Researcher: The binder covers a largely hydrophobic surface of a bacterial ABM domain-containing protein, formed mostly by helices and their adjoining loops.

The target is: MSSKRSVTFTRSRSQNPNEERVMDGNHITVIYKWTAQPGKLDELTTIYRGVTDAMRENEPGAEAVHIYVSEADNALYVRDEFRDAGALGFHLSQTAAAHFPSLLAIATPGPFFFFGEVPEELKQATEQMQLGAEFASHTAGFNR

The starting minibinder is: SVAIAFLFAMILFSLDMIKTARKRLREAENNKDGDPEEIDDLKRELKKRIYQFKQLVELFDRLIEEEEEEN

A model of the two together, with the target as the first chain:
Amino acid sequence: MSSKRSVTFTRSRSQNPNEERVMDGNHITVIYKWTAQPGKLDELTTIYRGVTDAMRENEPGAEAVHIYVSEADNALYVRDEFRDAGALGFHLSQTAAAHFPSLLAIATPGPFFFFGEVPEELKQATEQMQLGAEFASHTAGFNR
Amino acid sequence: SVAIAFLFAMILFSLDMIKTARKRLREAENNKDGDPEEIDDLKRELKKRIYQFKQLVELFDRLIEEEEEEN
């Protein structure tokens, strides 16, 4: 069990069916919500499709992105999967920063759930934003 | 560094939140039928975001100093 280490995830490293992929100790999942202003859910969805397109094109460290719409909440829920904290930082400083003003004009962000090992300095910075950020470390799981 | 990229992004987001808060306050103040309680709430929100921005800048400056010492 376990390993390791390497922060670099290689897609074809293991082909042995008896070795389940162990979650990389550096992997970070972010789950969060954007609540639209009244009547703005379709516009919010359109902007966020653009965000996911930009992530797909420009962020090889973003391993998965999914958006989910709730008419009842007038909101989008987003799940991002990042290879490591560096990939998350790149996303925040590039794609997220580029789209944040247009999203803020029509919606409110938060809460944010960060799953994985996020460095303490980053937790402090994120908490200063007061957008409902919560953090949890990985303890168990598997991927097929 | 990863910490620098995070703090840089948080500072950019904080500036955008200040800009949005100022725009919303201006719009509420220019509304002839403006609600004084809404205007007071918007002023409080703007003050909060400016304070948060200052705190983020202090954290960023400290982190930059620490990384320069490590190099």

How does it sit?

Modeller: Its first helix runs along the target's Leu92, Phe100 and Leu104, while its second lies near the target's Ala125 and Met129. All structures and outcomes here are computed, not measured. Each mutant of the binder is compared with the reference, the best design so far.

Researcher: What about phenylalanine 13 to leucine with serine 14 to glutamate? The ring touches the target's Leu92, Ala96, Ala97 and Phe100, and the serine meets its Met129.

Modeller: The mutant is predicted to bind far worse, with no reliable placement on the target. A charge beside methionine may be costly, but the mutations cannot be separated.

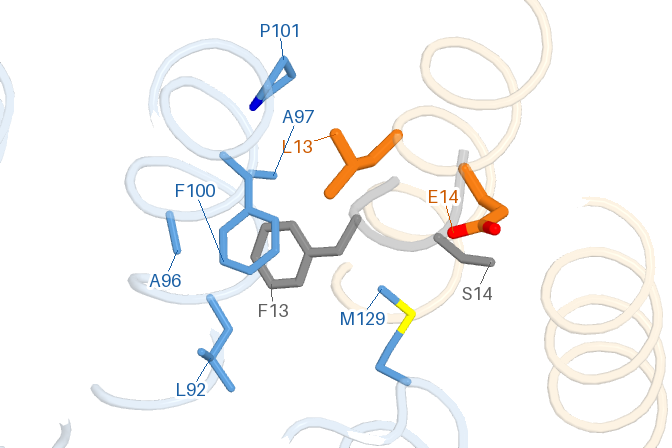
Phenylalanine 13 to leucine and serine 14 to glutamate near the target's Phe100 and Met129, with old side chains gray, new ones orange and target residues blue. Each close-up shows one of several predicted models, with close polar atoms joined by dashes; the discussion ignores those that don't recur across predictions.

Researcher: And methionine 17 to phenylalanine with glutamine 55 to lysine? The methionine contacts the target's Phe100 and Leu104; the glutamine grazes its Gln128.

Modeller: This comes out ahead in the prediction and becomes the reference. Phe17 keeps those contacts and adds the target's Met129 and Leu131, while Lys55 rests against its Gln128. The ring plausibly fills a hydrophobic hollow better, though either mutation could contribute.

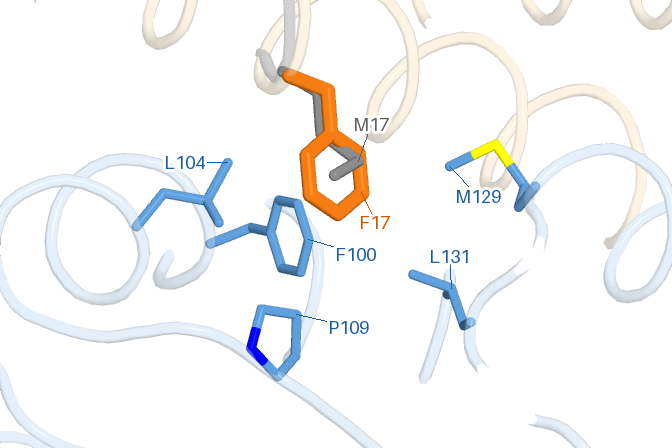
Methionine 17 to phenylalanine, with the target's Phe100, Leu104, Met129 and Leu131.

Researcher: Alanine 9 to phenylalanine, plus serine 14 to leucine? The alanine sits against the target's Leu92 and Ser93, and the serine brushes its Met129.

Modeller: The modelled interaction gets much weaker, and the binder's position becomes uncertain. One or both sites may lack room for a larger side chain.

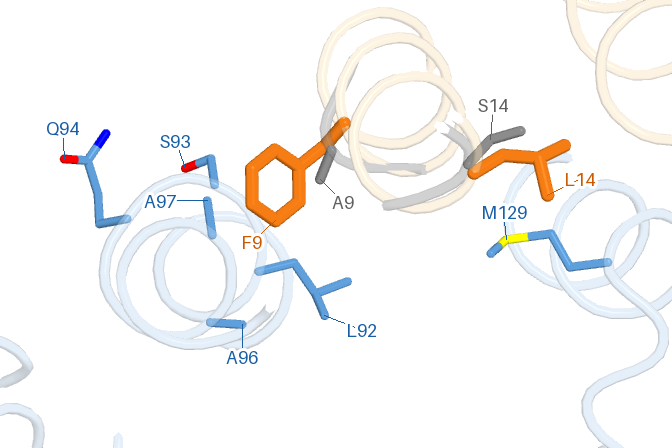
Alanine 9 to phenylalanine and serine 14 to leucine, near the target's Leu92, Ser93 and Met129.

Researcher: Take alanine 5 to leucine with phenylalanine 13 to leucine. Ala5 hardly reaches the target's Ser93, while Phe13 spans its patch from Leu92 to Phe100.

Modeller: That is expected to hurt badly. Leu5 meets the target's Gly89, but Leu13 retains only its Phe100. The lost packing may matter in this particular combination.

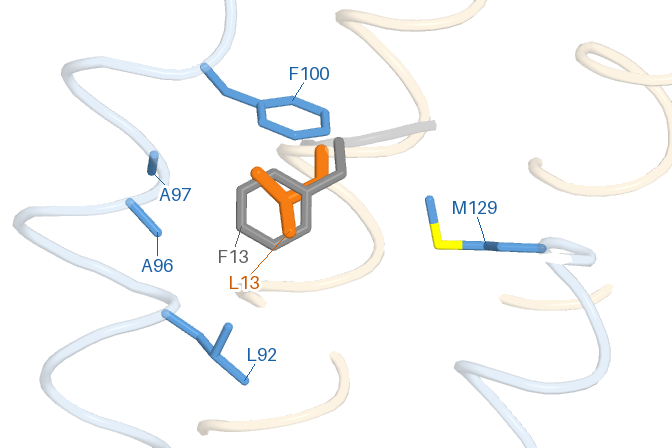
Phenylalanine 13 to leucine, with the target's Leu92, Ala96, Ala97 and Phe100.

Researcher: What of aspartate 16 to alanine and leucine 59 to methionine? The aspartate lies against the target's Phe100 and Pro101; the leucine skims its Gln124.

Modeller: The pair is computed to be favorable, and both carry forward. Ala16 keeps the same neighbors, probably sparing the cost of stripping water from a charge. Met59 lies on the target's Gln124 and Ala125, and the binder's Leu12 now reaches the target's Ala97.

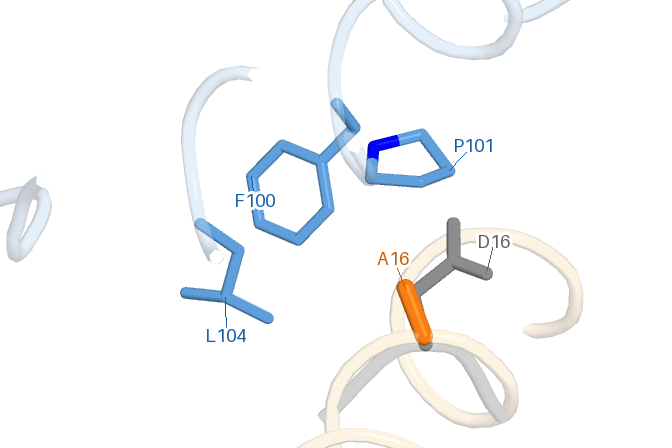
Aspartate 16 to alanine, beside the target's Phe100 and Pro101.

Researcher: Then alanine 16 to valine with lysine 48 to arginine? Ala16 touches the target's Phe100 and Pro101, and Lys48 is marginally in contact with its Gln130.

Modeller: This is predicted to bind worse. Val16 adds the target's Leu104 and Arg48 hydrogen-bonds to its Gln130, but binder residues 5, 10 and 12 lose contacts. The branched valine may nudge the helix out of place.

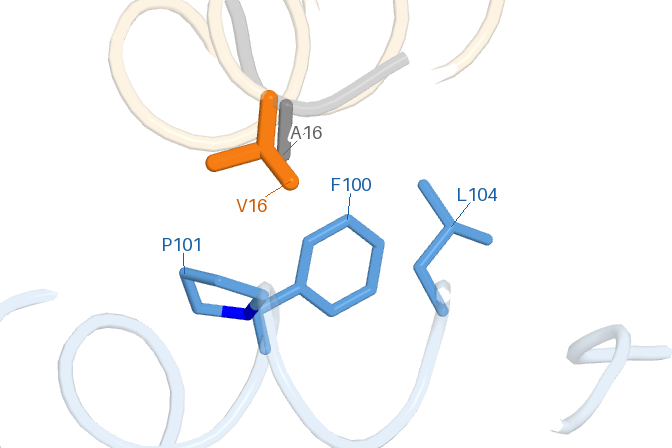
Alanine 16 to valine, with the target's Phe100, Pro101 and Leu104.

Researcher: How about phenylalanine 13 to tyrosine and serine 14 to aspartate? The ring still covers the target's Leu92 to Phe100 patch, and the serine grazes its Met129.

Modeller: The mutant falls far behind in the prediction. Tyr13 keeps the ring's contacts and hydrogen-bonds to the backbone of the target's Leu92, while Asp14 presses against its Met129. As with glutamate, a charge on that greasy surface is a plausible cost, though the tyrosine may share responsibility.

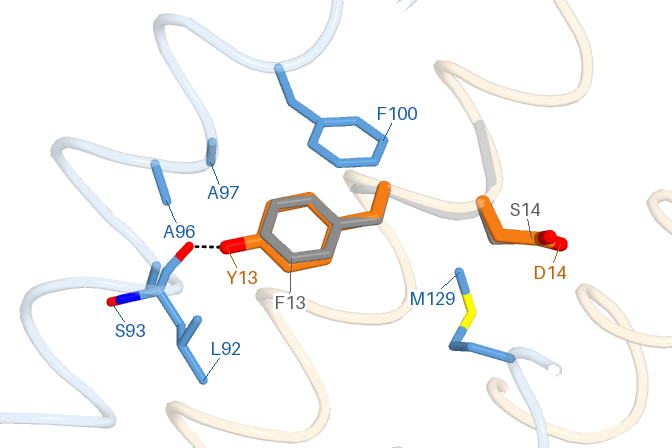
Phenylalanine 13 to tyrosine and serine 14 to aspartate, with the target's Leu92, Phe100 and Met129.

Researcher: And alanine 5 to leucine with leucine 56 to valine? Ala5 now touches the target's Gly89; Leu56 touches its Ala125 and Met129.

Modeller: The modelled interaction gets stronger, making this the reference. Leu5 lies over the target's Gly89, where the missing side chain presumably leaves room. Val56 keeps only the target's Met129, and the binder's Ser14, Lys48 and Met59 gain contacts, suggesting that the helices settle differently.

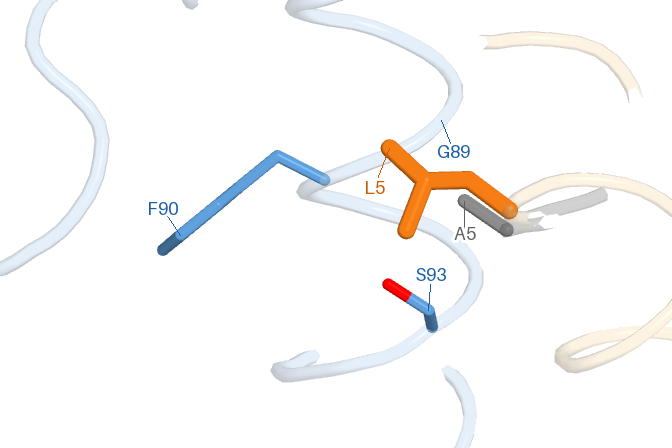
Alanine 5 to leucine, with the target's Gly89, Phe90 and Ser93.

Researcher: Leucine 5 to lysine, with lysine 48 to tyrosine? Leu5 covers the target's Gly89, and Lys48 hydrogen-bonds to its Gln130.

Modeller: That is computed to be strongly unfavorable. Both replacements keep those interactions, but the binder's Leu7 and Met10 lose the target's Glu121 and Leu122, respectively. A charge may suit position 5 poorly, although the contacts leave the size of the drop unexplained.

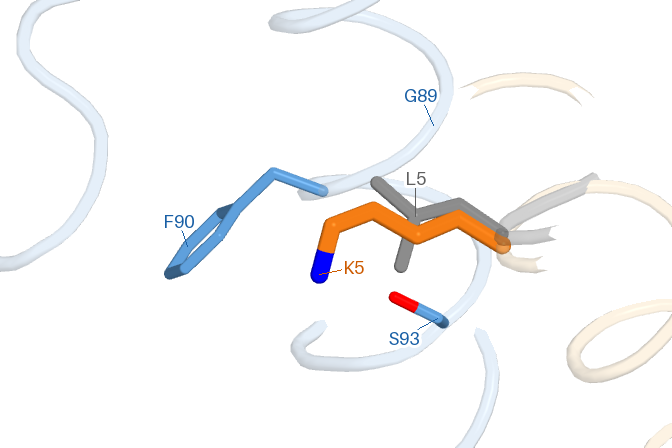
Leucine 5 to lysine, near the target's Gly89 and Ser93.

Researcher: What about leucine 12 to alanine and phenylalanine 13 to valine? Both touch the target's Ala97, with the ring also reaching its Leu92, Ala96 and Phe100.

Modeller: The pair is expected to hurt. Ala12 scarcely reaches the target's Ala97, and Val13 keeps only its Phe100. Shortening both probably leaves this patch underfilled.

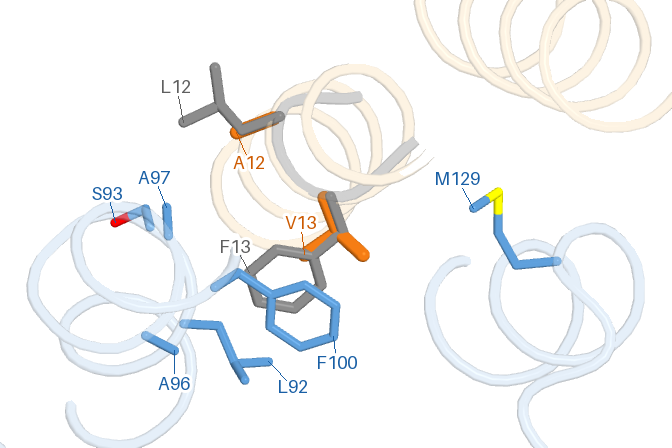
Leucine 12 to alanine and phenylalanine 13 to valine, near the target's Ala97 and Phe100.

Researcher: Alanine 3 to arginine, plus threonine 20 to leucine? The alanine contacts the target's Glu121; the threonine brushes its Leu104.

Modeller: Predicted binding is about unchanged, so the reference stays. Arg3 forms a salt bridge with the target's Glu121 and touches its Pro119. Leu20 leans on the target's Leu104, whose backbone loses a hydrogen bond from the binder's Arg24. Gains and losses may cancel.

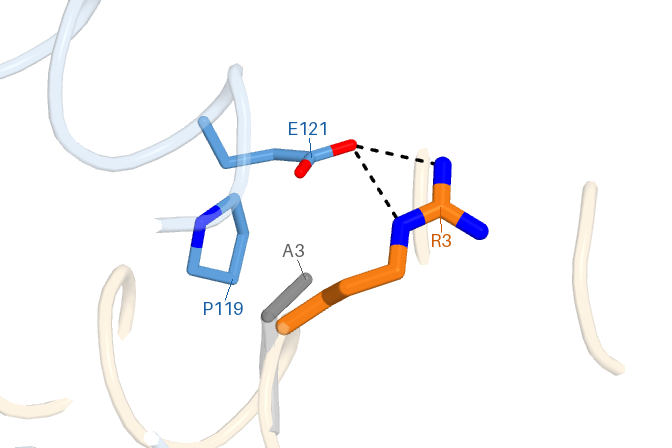
Alanine 3 to arginine, with the target's Pro119 and Glu121.

Researcher: Consider phenylalanine 6 to isoleucine with phenylalanine 13 to leucine. Phe6 contacts the target's Ala85, Leu88, Gly89, Leu92, Pro119 and Leu122; Phe13 covers its Leu92 to Phe100 patch.

Modeller: This is predicted to bind better, and both are kept. Ile6 retains only the target's Pro119 and Leu122, Leu13 holds its Ala96, Ala97 and Phe100, and the binder's Leu12 gains the target's Ser93. Perhaps shedding both rings lets the helix seat more comfortably. Since Leu5 and Leu13 fared badly together earlier, their value evidently depends on the surrounding sequence.

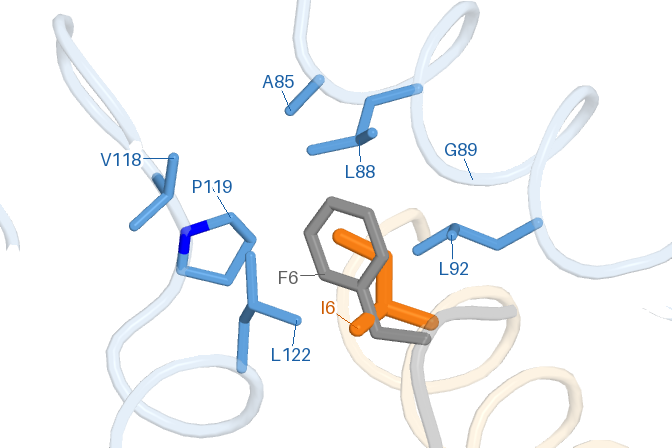
Phenylalanine 6 to isoleucine, with the target's Leu88, Leu92, Pro119 and Leu122.

Researcher: And isoleucine 6 to tyrosine with threonine 20 to methionine? Ile6 touches the target's Pro119 and Leu122, and Thr20 its Leu104.

Modeller: The mutant comes out far behind in the prediction. Tyr6 regains the old ring's contacts and hydrogen-bonds to the backbone of the target's Ala85; Met20 adds its Ala105. The binder's Leu12 loses the target's Ser93, so renewed bulk may lift the helix.

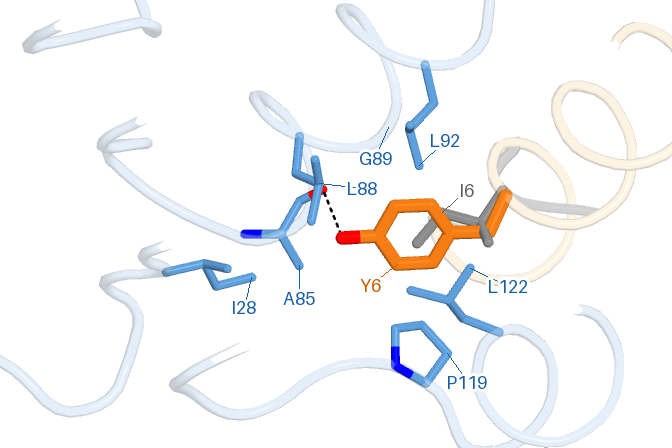
Isoleucine 6 to tyrosine, with the target's Ala85, Leu92, Pro119 and Leu122.

Researcher: Leucine 5 to valine and serine 14 to alanine? They rest on the target's Gly89 and Met129, respectively.

Modeller: The modelled interaction holds about steady, and neither is adopted. Both contacts persist, suggesting that position 5 accepts a smaller hydrophobic residue and position 14 needs no hydroxyl.

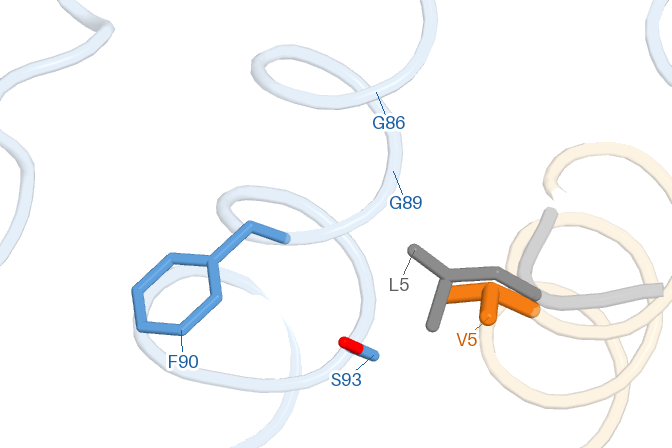
Leucine 5 to valine, near the target's Gly89 and Ser93.

Researcher: What of leucine 13 to alanine with methionine 59 to serine? Leu13 contacts the target's Ala96, Ala97 and Phe100; Met59 its Gln124, Ala125 and Gln128.

Modeller: These are computed to be unfavorable. Ala13 touches only the target's Phe100, and Ser59 trades its packing for a hydrogen bond to the target's Gln128, probably too little to repay the lost nonpolar contact.

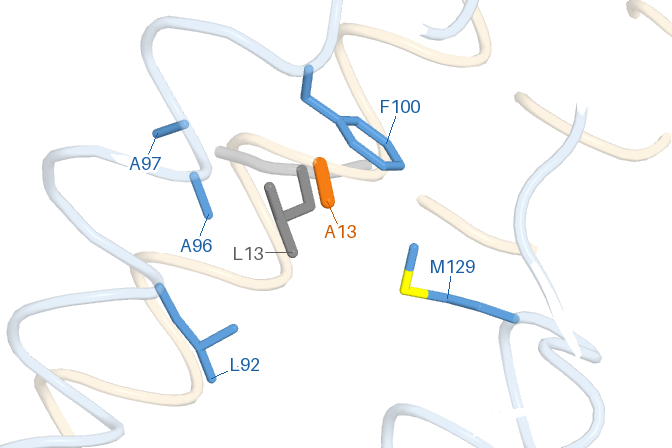
Leucine 13 to alanine, with the target's Ala96, Ala97 and Phe100.

Researcher: Arginine 24 to valine, with methionine 59 to leucine? Arg24 hydrogen-bonds to the backbone of the target's Leu104, and Met59 lies along its Gln124, Ala125 and Gln128.

Modeller: The prediction is roughly level, leaving the reference in place. Val24 has no lasting contact, and Leu59 keeps the target's Gln124 and Ala125. The arginine's hydrogen bond appears dispensable.

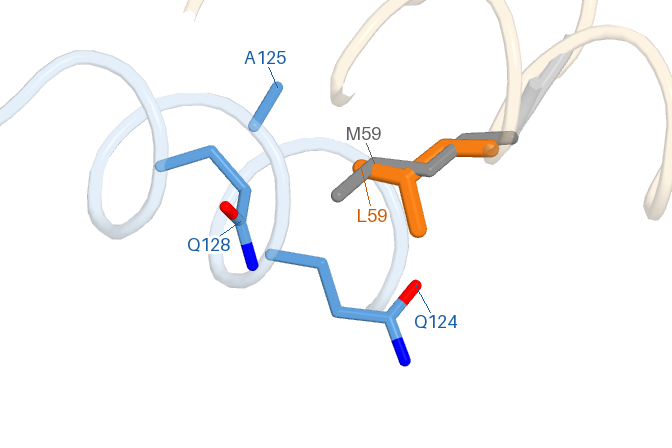
Methionine 59 to leucine, with the target's Gln124, Ala125 and Gln128.

Researcher: And lysine 48 to arginine with leucine 63 to lysine? Lys48 grazes the target's Gln130; Leu63 touches its Glu121.

Modeller: Little difference is expected, and neither carries forward. Arg48 hydrogen-bonds to the target's Gln130, and Lys63 forms a salt bridge with its Glu121. Competition from water may blunt both.

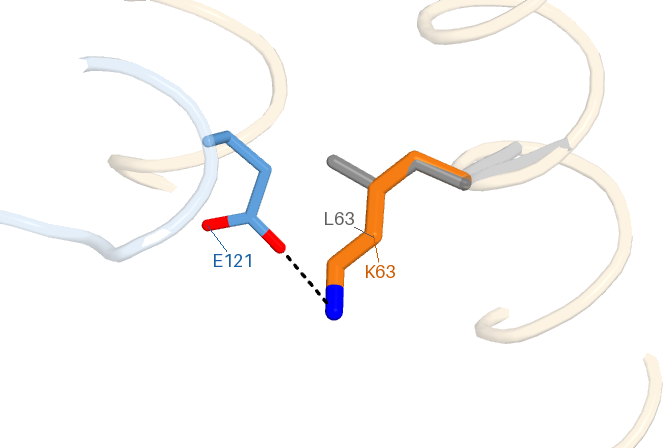
Leucine 63 to lysine, beside the target's Glu121.

Researcher: How about leucine 5 to serine and glutamine 52 to leucine? Leu5 covers the target's Gly89. Gln52 touches its Gln128 and Met129, hydrogen-bonding to its Gln128 backbone and Gln130.

Modeller: The mutant is predicted to bind much worse. Ser5 loses steady contact, while Leu52 touches the target's Met129 and Gln130 but cannot make those hydrogen bonds. Either loss could be responsible.

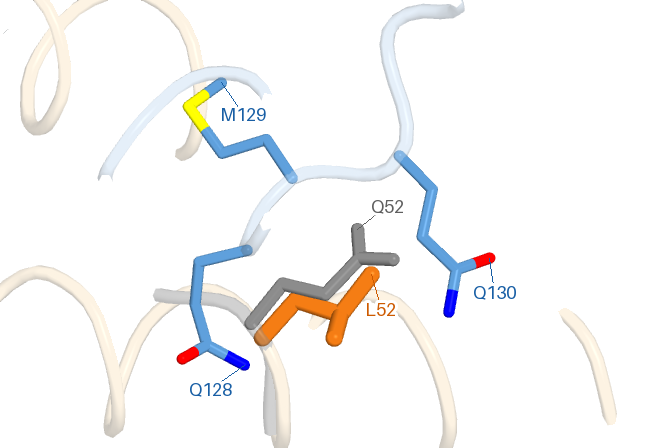
Glutamine 52 to leucine, with the target's Gln128, Met129 and Gln130.

Researcher: Which design is best overall?

Modeller: The reference carrying Leu5, Ile6, Leu13, Ala16, Phe17, Lys55, Val56 and Met59. It is predicted to bind far better than the start, with a confidently modelled interface.

Its sequence is: SVAILILFAMILLSLAFIKTARKRLREAENNKDGDPEEIDDLKRELKKRIYQFKKVVEMFDRLIEEEEEEN

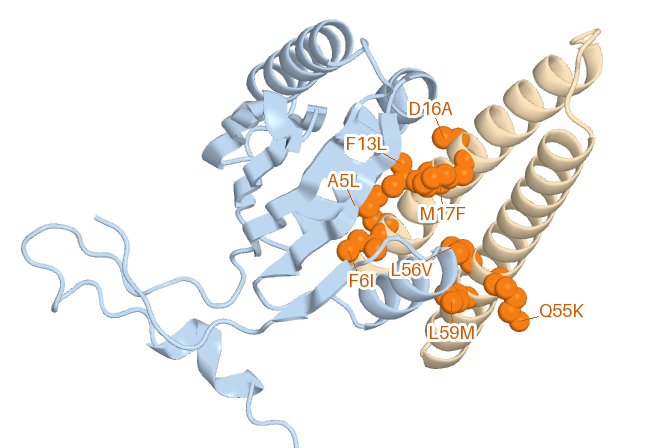
The final complex, with the target pale blue, the binder pale orange and side chains that differ from the start as orange spheres.

Researcher: What does this target want from a binder?

Modeller: The mutations came in pairs, so single positions remain inferences. The predictions favor a well-fitted hydrophobic face on the binder's first helix: leucine or valine at 5 over the target's Gly89, isoleucine at 6 paired with leucine at 13, and phenylalanine at 17 among the target's Phe100, Leu104, Met129 and Leu131. Small, uncharged residues suit binder positions 9, 14 and 16. On the second helix, they favor hydrogen-bonding glutamine at 52, valine at 56 and methionine or leucine at 59.

They argue against charge at 5 or 14, tyrosine at 6, and shrinking 13 below leucine. Added salt bridges to the target's Glu121 bring no clear predicted gain, and extra contacts are no substitute for side chains of the right size.